# Fitting a nanobody to the helices and loops of VapC22

The site on ribonuclease VapC22 poses a problem of mixed chemistry. Leucine, isoleucine and phenylalanine side chains lie among charged groups and exposed backbone, so a binder must cover greasy surface without stranding polar atoms away from water. Here the binder is a 115-residue nanobody. All structures and binding effects below are predicted, and none is measured.

Target sequence: MQNINNGLVLDTHVLLWSLLQPEELSEQIKHKINLAQENSQLFLSSISLWEIAILNFKKRINIYKPIKDFLNSITNINGLSIKDISPEIAAESISLMDDFHGAPADRIIVATVKCLGATLLTRDQKILNWAKLGHIKSISI

Starting nanobody: QLQLVESGGGLVQAGGSMRLSCAASRNISLYEMGWHRQAPGKQRELVAKIMGIFKSYADSVKGRFTISRDNTKNTVYLQMNSLKVEDTAVYYCAADNIESTKEYWGQGTQVTVSS

The predicted pose of the binder on its target:
């Protein structure tokens, strides 16, 4: 029996796979996400909403309804909490150690994870390698 | 253009179990799928829904009903356990495209729970 303390943060692509391409996720990962959802310990940074809007604008994903309606559907998922960029998270995002080389959105997501003491779900190898230095907990999907 | 066909309904004793299926004519991976029910003389109500991997349930069925989907079979299921007479209704499958505004409904399947 292992409890997920402090919860799971989905990076932007993990959220999109959960909604649009669940076959990209293993059964074990889907189970972890659903368990966190049931316990209200599933989180998304508000910066991920902006990233999704940009991906749609650049036609990297194809959302044919108004993008605001799609984003509202995400914010209305039961058991998923949207974490805004607090002063603490903003400050933490610029003081990451060991030469973190992520884009601005990655810095905000990682800072959110760190401030929550949560675990990040990602496939981003650069973030996973940085996390292994002891900075945050992470799970590769 | 999406067609939904429910099956699995029928008569069941209170306390029993039943599984409903909803077969879709096309791929449903980009749809929010849901089960609704309508008892005689009552308004149609949402029972359960699934969007991607995310599930939600009406309070009256939590812990007794489970929604699931098999995208390789284009099918959504509703597993109903610990059935009560109050669960008697016509159950409808619905689909709402996550990426657009199209909505589709099946014709329904009768579930009757006897004491």
């Amino acid at each position: 029996m292992q409890n997920i303390n402090n919860g799971l943060v989905l990076d932007t692509h993990v959220l999109l796979w959960s909604l649009l391409q669940p076959e990209e996720l293993s059964e074990q990962i889907k189970h972890k996400i659903n368990l966190a959802q049931e316990n209200s310990q599933l989180f998304l940074s508000s910066i991920s909403l902006w990233e999704i809007a940009i991906l749609n604008f650049k036609k990297r994903i194809n959302i044919y309804k108004p993008i605001k309606d799609f984003l509202n559907s995400i914010t209305n998922i039961n058991g998923l909490s949207i974490k805004d960029i607090s002063p603490e998270i903003a400050a933490e995002s610029i003081s990451l150690m060991d030469d973190f080389h992520g884009a601005p959105a990655d810095r905000i997501i990682v800072a959110t994870v760190k401030c929550l003491g949560a675990t990040l779900l990602t496939r981003d190898q650069k973030i996973l390698n940085w996390a292994k230095l002891g900075h945050i907990k992470s799970i590769s999907i | 253009q999406l067609q939904l066909v429910e099956s699995g309904g029928g008569l069941v004793q209170a306390g029993g179990s039943m599984r409903l299926s909803c077969a879709a004519s096309r791929n449903i991976s980009l749809y929010e799928m849901g089960w609704h029910r309508q008892a005689p003389g009552k308004q149609r109500e949402l029972v359960a829904k699934i969007m991607g991997i995310f599930k939600s349930y009406a309070d009256s069925v939590k812990g007794r009903f489970t929604i699931s989907r098999d995208n390789t079979k284009n099918t959504v299921y509703l597993q109903m356990n610990s059935l009560k007479v109050e669960d008697t209704a016509v159950y409808y499958c619905a689909a709402d495209n996550i990426e657009s505004t199209k909505e589709y409904w099946g014709q329904g399947t009768q579930v009757t729970v006897s004491s």

Numbering runs sequentially along each chain rather than by an antibody scheme. Every swap is in one of the binder's three recognition loops, CDR1 to CDR3, and target residues are labelled as such. Each step modifies the running best, and its swaps carry forward only if predicted binding improves.

## CDR2 and its flanking loops

Step 1 pairs p.Lys55Gln with p.Ile98Leu. Lys55 hydrogen-bonds through its backbone to target Gln37, while Ile98 does likewise to target Lys65 and rests against target Phe70. This binder should bind less avidly than the running best. Gln55 keeps its bond, but Leu98 loses both interactions, and binder Ile53 loses a bond to target Asn34. Leucine branches farther from the backbone than isoleucine, which may suit position 98 poorly.

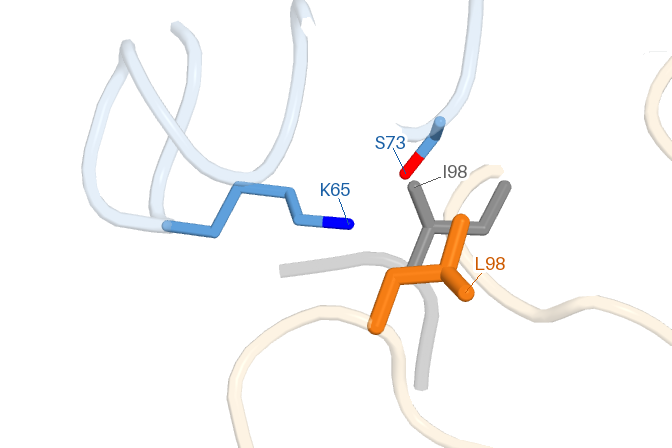
The p.Ile98Leu swap near target Lys65 and Ser73, with the old binder laid onto the new pose (old side chain gray, new orange, target blue). Only one of the repeated predictions is pictured each time, with dashes for its possible hydrogen bonds; the text follows the consensus of the predictions, so the two can differ.

Step 2 combines p.Gly52Arg, p.Phe54Trp and p.Glu99His. Gly52 grazes target Ser18 and Leu19, and Phe54 nestles among target Leu15, Ser18, Leu19, Gln37, Leu42 and Ile77. Glu99 leans on target Tyr64 and pairs its backbone with those of target Tyr64 and Lys65. The variant is probably far looser than the running best. It has no reliable placement on the target, so crowding from two enlarged CDR2 residues is only a guess.

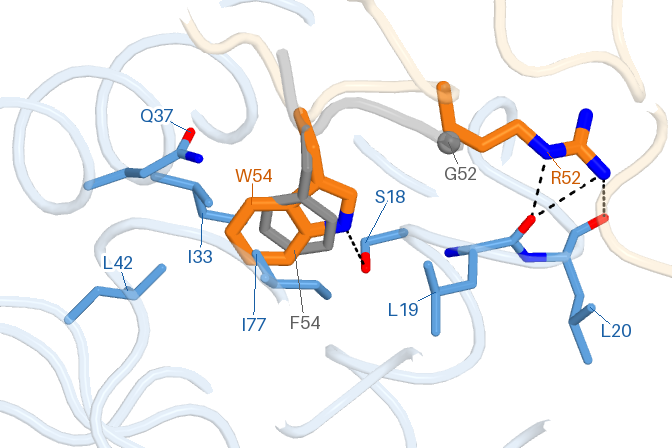
The p.Phe54Trp and p.Gly52Arg swaps, with target Ser18, Leu19, Gln37, Leu42 and Ile77.

Step 3 makes p.Leu30Asp, p.Phe54Ile and p.Ser100Lys. Binder Leu30 touches target Leu20, Phe54 occupies its largely hydrophobic pocket, and Ser100 skims target Lys65. With these swaps, affinity will probably decrease. The binder shifts, Asp30 finds no steady partner, and Ile54 reaches only target Ser18, Leu19 and Ile77. Lost hydrophobic contact seems to outweigh the gains, which include a salt bridge from binder Asp96 to target Lys65.

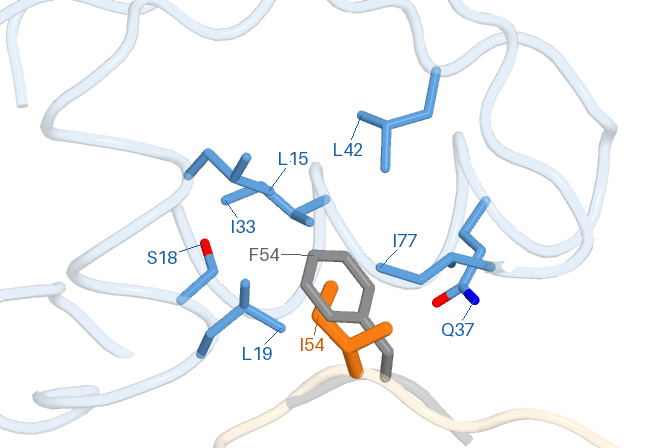
The p.Phe54Ile swap among target Leu15, Ser18, Leu19, Gln37, Leu42 and Ile77.

Step 4 brings p.Gly52Tyr, p.Lys55Arg and p.Asn97Gln. Gly52 lies beside target Ser18 and Leu19, Lys55 bonds to target Gln37, and Asn97 just reaches target Lys65. The predicted effect on binding is strongly unfavorable. No dependable complex emerges, perhaps because a ring cannot fit where glycine has only a hydrogen.

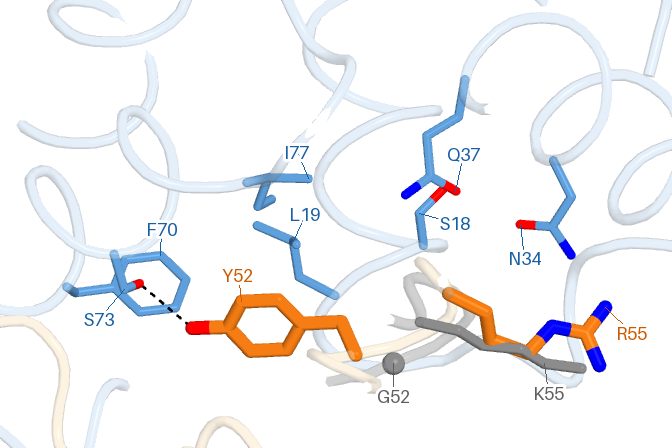
The p.Gly52Tyr and p.Lys55Arg swaps, with target Ser18, Leu19, Asn34 and Gln37.

Step 5 tries p.Ser29Thr, p.Leu30Ile and p.Gly52Leu. Ser29 and Gly52 both brush target Leu19, and Leu30 meets target Leu20. These swaps presumably make the binder far inferior to the running best. Its position on the target is again uncertain. Replacing Gly52 is the thread shared with steps 2 and 4, although none isolates it.

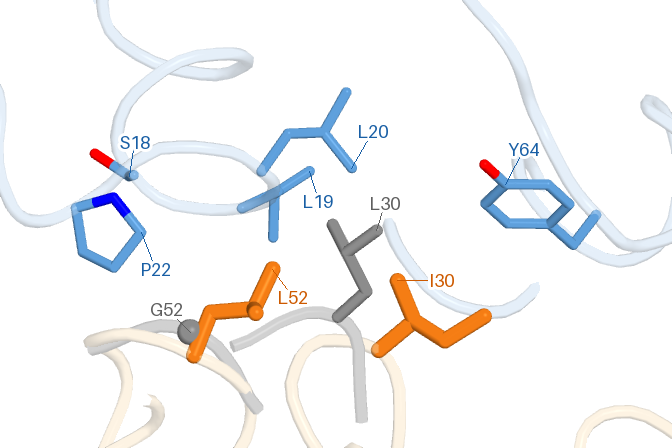
The p.Gly52Leu and p.Leu30Ile swaps, with target Ser18, Leu19, Leu20, Pro22 and Tyr64.

Step 6 is p.Ile53Tyr alone. Ile53 lies against target Ser18, Lys30 and Ile33, and its backbone bonds to target Asn34 and to the backbone of target Ser18. Computationally, the variant binds much less favorably than the running best. No trustworthy pose remains, and here one swap is responsible. The long phenol side chain is plausibly too bulky for this space.

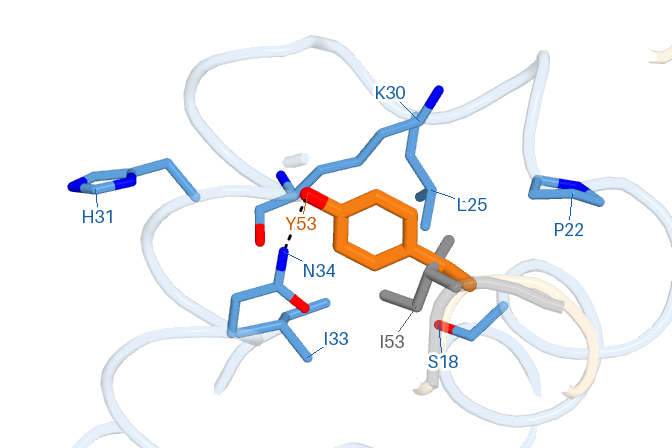
The p.Ile53Tyr swap, with target Ser18, Pro22, Lys30, Ile33 and Asn34.

## CDR1 near target Pro22, CDR3 along target Tyr64

Step 7 is p.Ser29Thr alone, at a serine that makes only glancing contact with target Leu19. This binder should bind more avidly than the running best. Thr29 settles against target Pro22, and binder Ser100 gains a backbone hydrogen bond to target Lys65. The added methyl group likely suits proline's nonpolar ring. Thr29 carries forward.

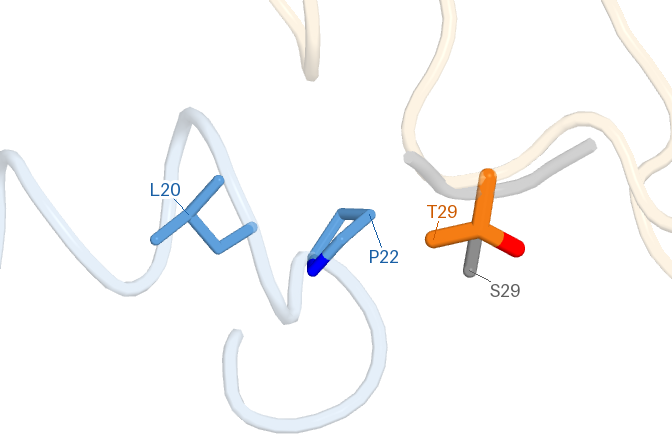
The p.Ser29Thr swap beside target Leu20 and Pro22.

Step 8 combines p.Thr29Tyr, p.Glu99Val and p.Ser100Tyr. Thr29 touches target Pro22, while Glu99 and Ser100 hold the target's Tyr64–Lys65 stretch through backbone bonds. The variant is probably tighter than the running best.

Tyr29 spreads over target Leu20, Pro22 and Glu23, hydrogen-bonding to the leucine's backbone and to the glutamate. Val99 keeps the backbone pairing and contacts target Ile63 and Tyr64, and Tyr100 also lies against that tyrosine. Valine favors an extended backbone, which may help alongside the added nonpolar contact, but the credit cannot be divided. All three swaps carry forward.

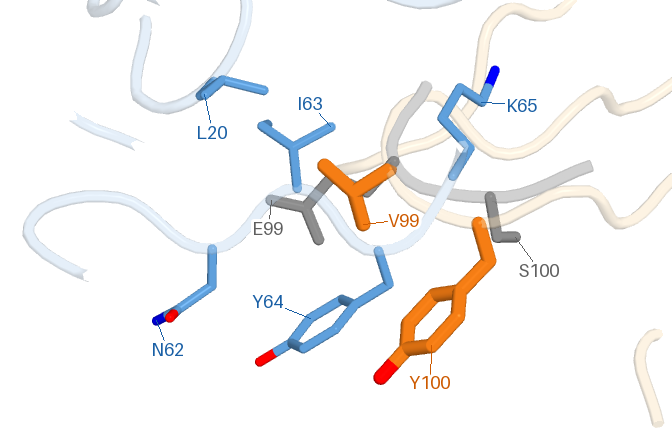
The p.Glu99Val and p.Ser100Tyr swaps along target Ile63, Tyr64 and Lys65.

Step 9 makes p.Thr101Pro, where threonine scarcely reaches target Lys65 and Pro66. Affinity will probably stay put. Pro101 rests on target Lys65, but binder Tyr29, Ile53 and Val99 each lose a contact, so gain and loss may cancel. Thr101 stays.

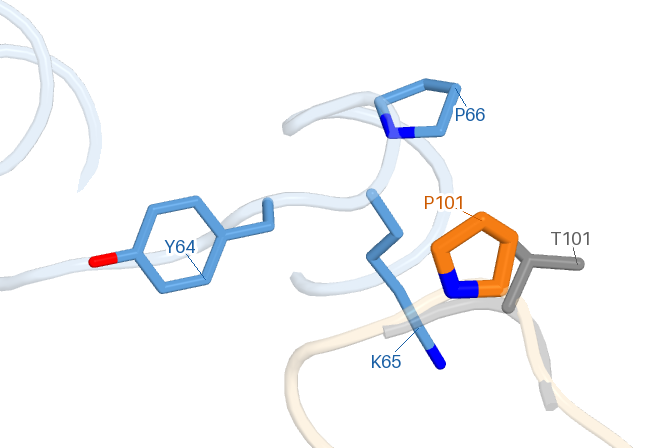
The p.Thr101Pro swap near target Tyr64, Lys65 and Pro66.

Step 10 brings p.Met51Leu, p.Ile98Tyr and p.Tyr100Thr. Met51 touches target Leu19, Ser73 and Ile77, Ile98 engages target Lys65 and Phe70, and Tyr100 covers target Tyr64. The expected effect on binding is strongly unfavorable. Leu51 keeps methionine's partners, but Tyr98 exchanges isoleucine's for target Ser73, Thr100 has no steady contact, and Tyr29 lets go of target Pro22 and Glu23. The CDR3 swaps look the likelier cause.

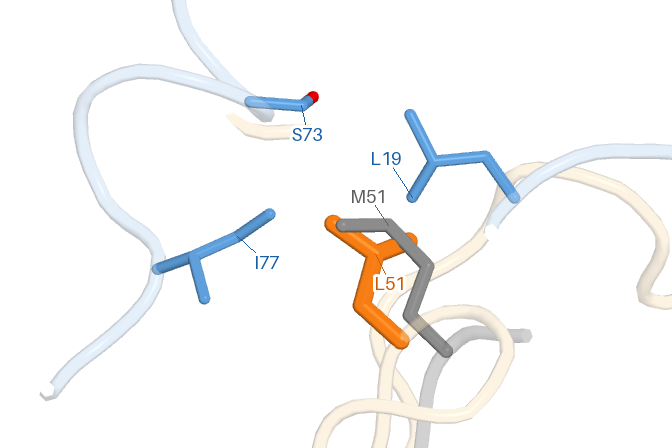
The p.Met51Leu swap against target Leu19, Ser73 and Ile77.

Step 11 tries p.Tyr29Phe, p.Gly52Glu and p.Val99Ile. Tyr29 bonds to target Leu20 and Glu23, Gly52 borders target Ser18 and Leu19, and Val99 follows target Ile63 to Lys65. These swaps presumably make the binder inferior to the running best. Ile99 reproduces valine's contacts, while Phe29, lacking the hydroxyl, keeps only target Pro22. Glu52 presses on target Leu19 and binder Ile53 loses its backbone bond to target Ser18, suggesting that a side chain at 52 displaces the loop.

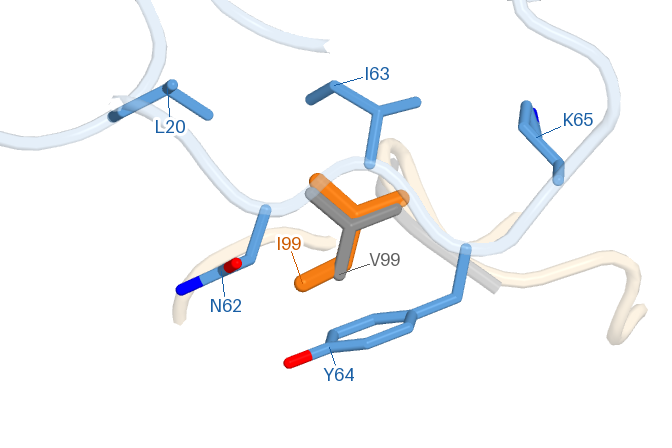
The p.Val99Ile swap along target Ile63, Tyr64 and Lys65.

Step 12 combines p.Tyr29Thr, p.Met51Arg and p.Tyr100Gly. The two tyrosines cover the target's Pro22 patch and Tyr64, and Met51 spans target Leu19, Ser73 and Ile77. Computationally, the variant binds comparably to the running best and is not kept. Thr29 retains target Pro22, and Gly100 makes a backbone bond to target Lys65. Arg51 lies along target Leu19 and Ser73 and bonds to that serine's backbone. These new bonds may offset the missing rings.

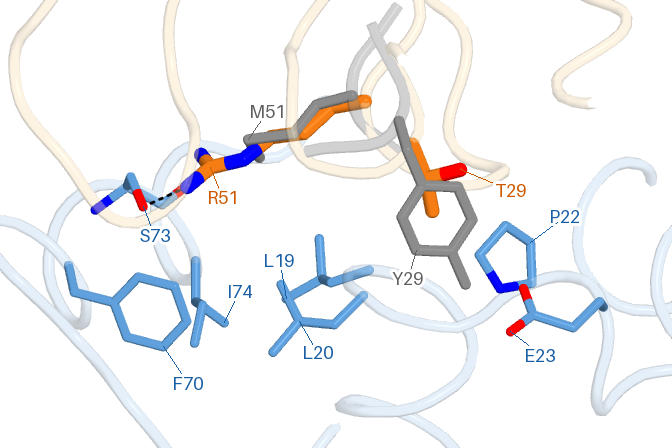
The p.Met51Arg and p.Tyr29Thr swaps, with target Leu19, Pro22, Glu23 and Ser73.

## CDR2 against the target helices

Step 13 is p.Lys55Gln alone, at the lysine whose backbone bonds to target Gln37. This binder should bind about as avidly as the running best, so Lys55 stays. The bond survives, likely because it needs no particular side chain. That points to p.Ile98Leu as the liability in step 1, although the surrounding design differs.

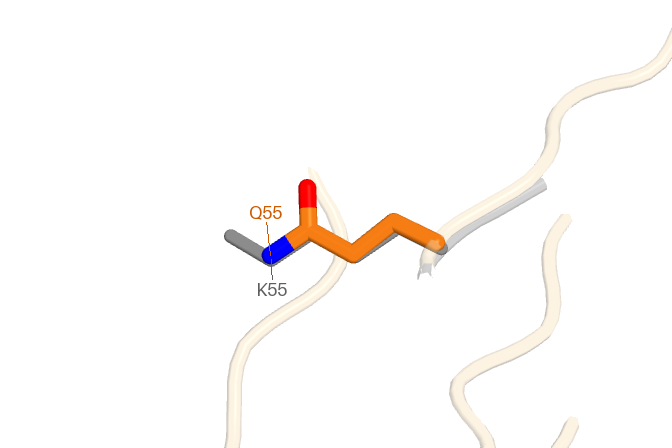
The p.Lys55Gln swap, with no target residue near enough to be drawn.

Step 14 makes p.Gly52Asn, p.Ser56His and p.Thr101Trp. Gly52 skirts target Ser18 and Leu19, Ser56 touches target Asn78, and Thr101 grazes target Lys65 and Pro66. The variant is probably far looser than the running best. Yet each new residue gains contacts: Asn52 bonds to the backbone of target Leu19, His56 bonds to target Asn78, and Trp101 covers target Lys65, Pro66 and Asp69. As in step 11, binder Ile53 loses its backbone bond to target Ser18, which may matter more than these additions.

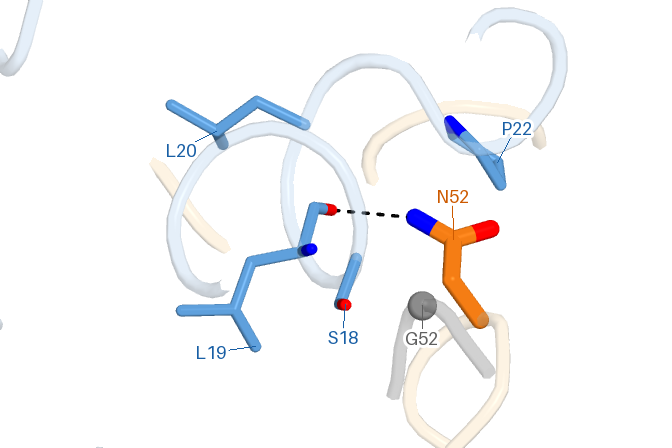
The p.Gly52Asn swap beside target Ser18, Leu19, Leu20 and Pro22.

Step 15 brings p.Phe54Asn, p.Asn97Glu and p.Tyr100Gln. Phe54 fills its pocket, Asn97 now has a backbone bond to target Lys65, and Tyr100 meets target Tyr64. Affinity will probably decrease sharply. The binder cannot be placed with confidence. A small polar amide is plausibly a poor substitute for a phenyl ring among the target's leucines.

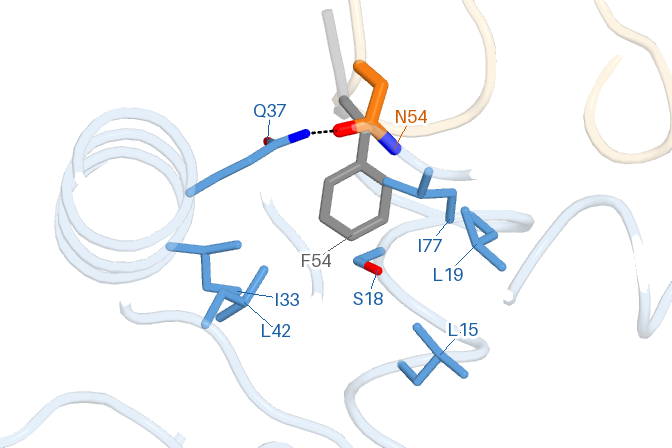
The p.Phe54Asn swap among target Leu15, Leu19, Gln37, Leu42 and Ile77.

Step 16 tries p.Ile53Gln, p.Phe54Val and p.Tyr100Asn. Ile53 and Phe54 together cover the surface around target Ser18, Ile33 and Leu42, and Tyr100 touches target Tyr64. The predicted effect on binding is strongly unfavorable. No convincing bound arrangement appears. All three swaps remove nonpolar surface, which is a plausible shared cause.

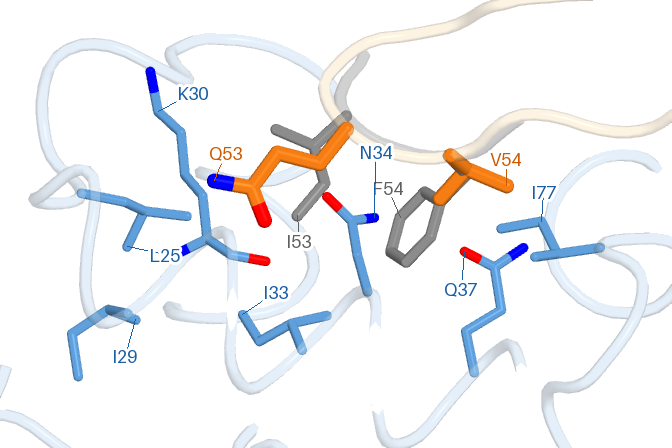
The p.Phe54Val and p.Ile53Gln swaps, with the variant laid onto the earlier design's pose near target Lys30, Ile33, Gln37 and Ile77.

## CDR1 around target Leu20, and the neighboring loops

Step 17 combines p.Leu30Gln, p.Ile53Leu and p.Lys55Phe. Binder Leu30 touches target Leu20, Ile53 sits among target Ser18, Lys30 and Ile33, and Lys55 bonds to target Gln37. These swaps presumably leave the binder on par with the running best, and they are not kept. Leu53 preserves the backbone bond to target Ser18, and Phe55 adds contact with target Asn34. This may balance losses in CDR1, where Gln30 hardly reaches the target and Tyr29 gives up its hydrogen bonds.

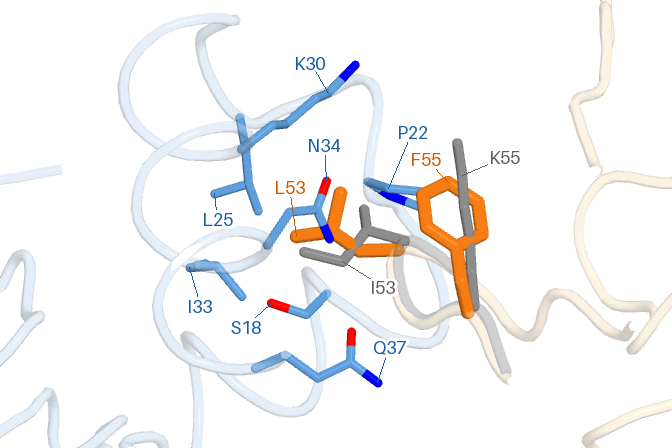
The p.Ile53Leu and p.Lys55Phe swaps, with target Ser18, Lys30, Ile33, Asn34 and Gln37.

Step 18 pairs p.Tyr29Thr with p.Asn97Ser. Tyr29 engages target Leu20, Pro22 and Glu23, and Asn97 bonds through its backbone to target Lys65. Computationally, the variant binds more favorably than the running best, so both swaps are kept. Thr29 only brushes the target, and Ser97 makes the same bond as asparagine. The contacts do not explain this gain.

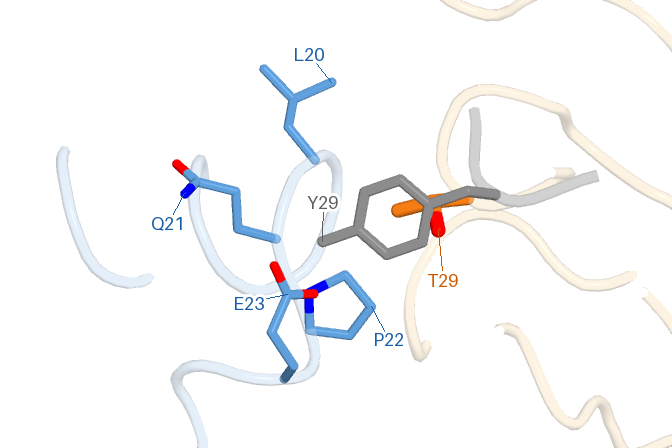
The p.Tyr29Thr swap beside target Leu20, Gln21, Pro22 and Glu23.

## The whole interface

The best design overall comes from step 18 and is predicted to bind far better than the start. It differs from the start by p.Ser29Thr, p.Asn97Ser, p.Glu99Val and p.Ser100Tyr.

Final nanobody: QLQLVESGGGLVQAGGSMRLSCAASRNITLYEMGWHRQAPGKQRELVAKIMGIFKSYADSVKGRFTISRDNTKNTVYLQMNSLKVEDTAVYYCAADSIVYTKEYWGQGTQVTVSS

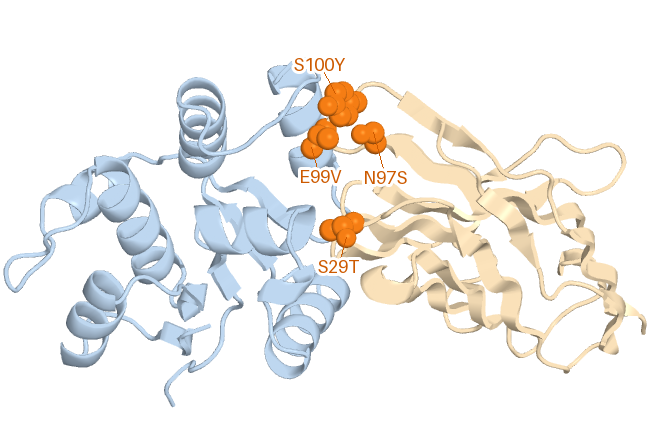
The final complex, with the target pale blue, the binder pale orange and side chains that differ from the start as orange spheres.

Against the target's helices, the predictions favor a closely fitted CDR2: glycine at 52, isoleucine or leucine at 53 with its backbone bonded to target Ser18, and phenylalanine at 54 in the hydrophobic pocket. Binder positions 51 and 55 appear more permissive.

Along the target's Ile63–Lys65 loop, they favor backbone hydrogen bonds supported by nonpolar contact from binder Ile98, Val99 and Tyr100, with serine at 97 in the best combination. In CDR1, Leu30 covers target Leu20 and threonine suffices at 29, even though tyrosine there touches more of the target.

The predictions argue most directly against tyrosine at binder position 53. Every variant that replaces Gly52, Phe54 or Ile98 also fares worse, although always in company with other swaps. Extra contacts appear to be a poor trade when they cost the existing backbone bonds or the fit of the hydrophobic pocket.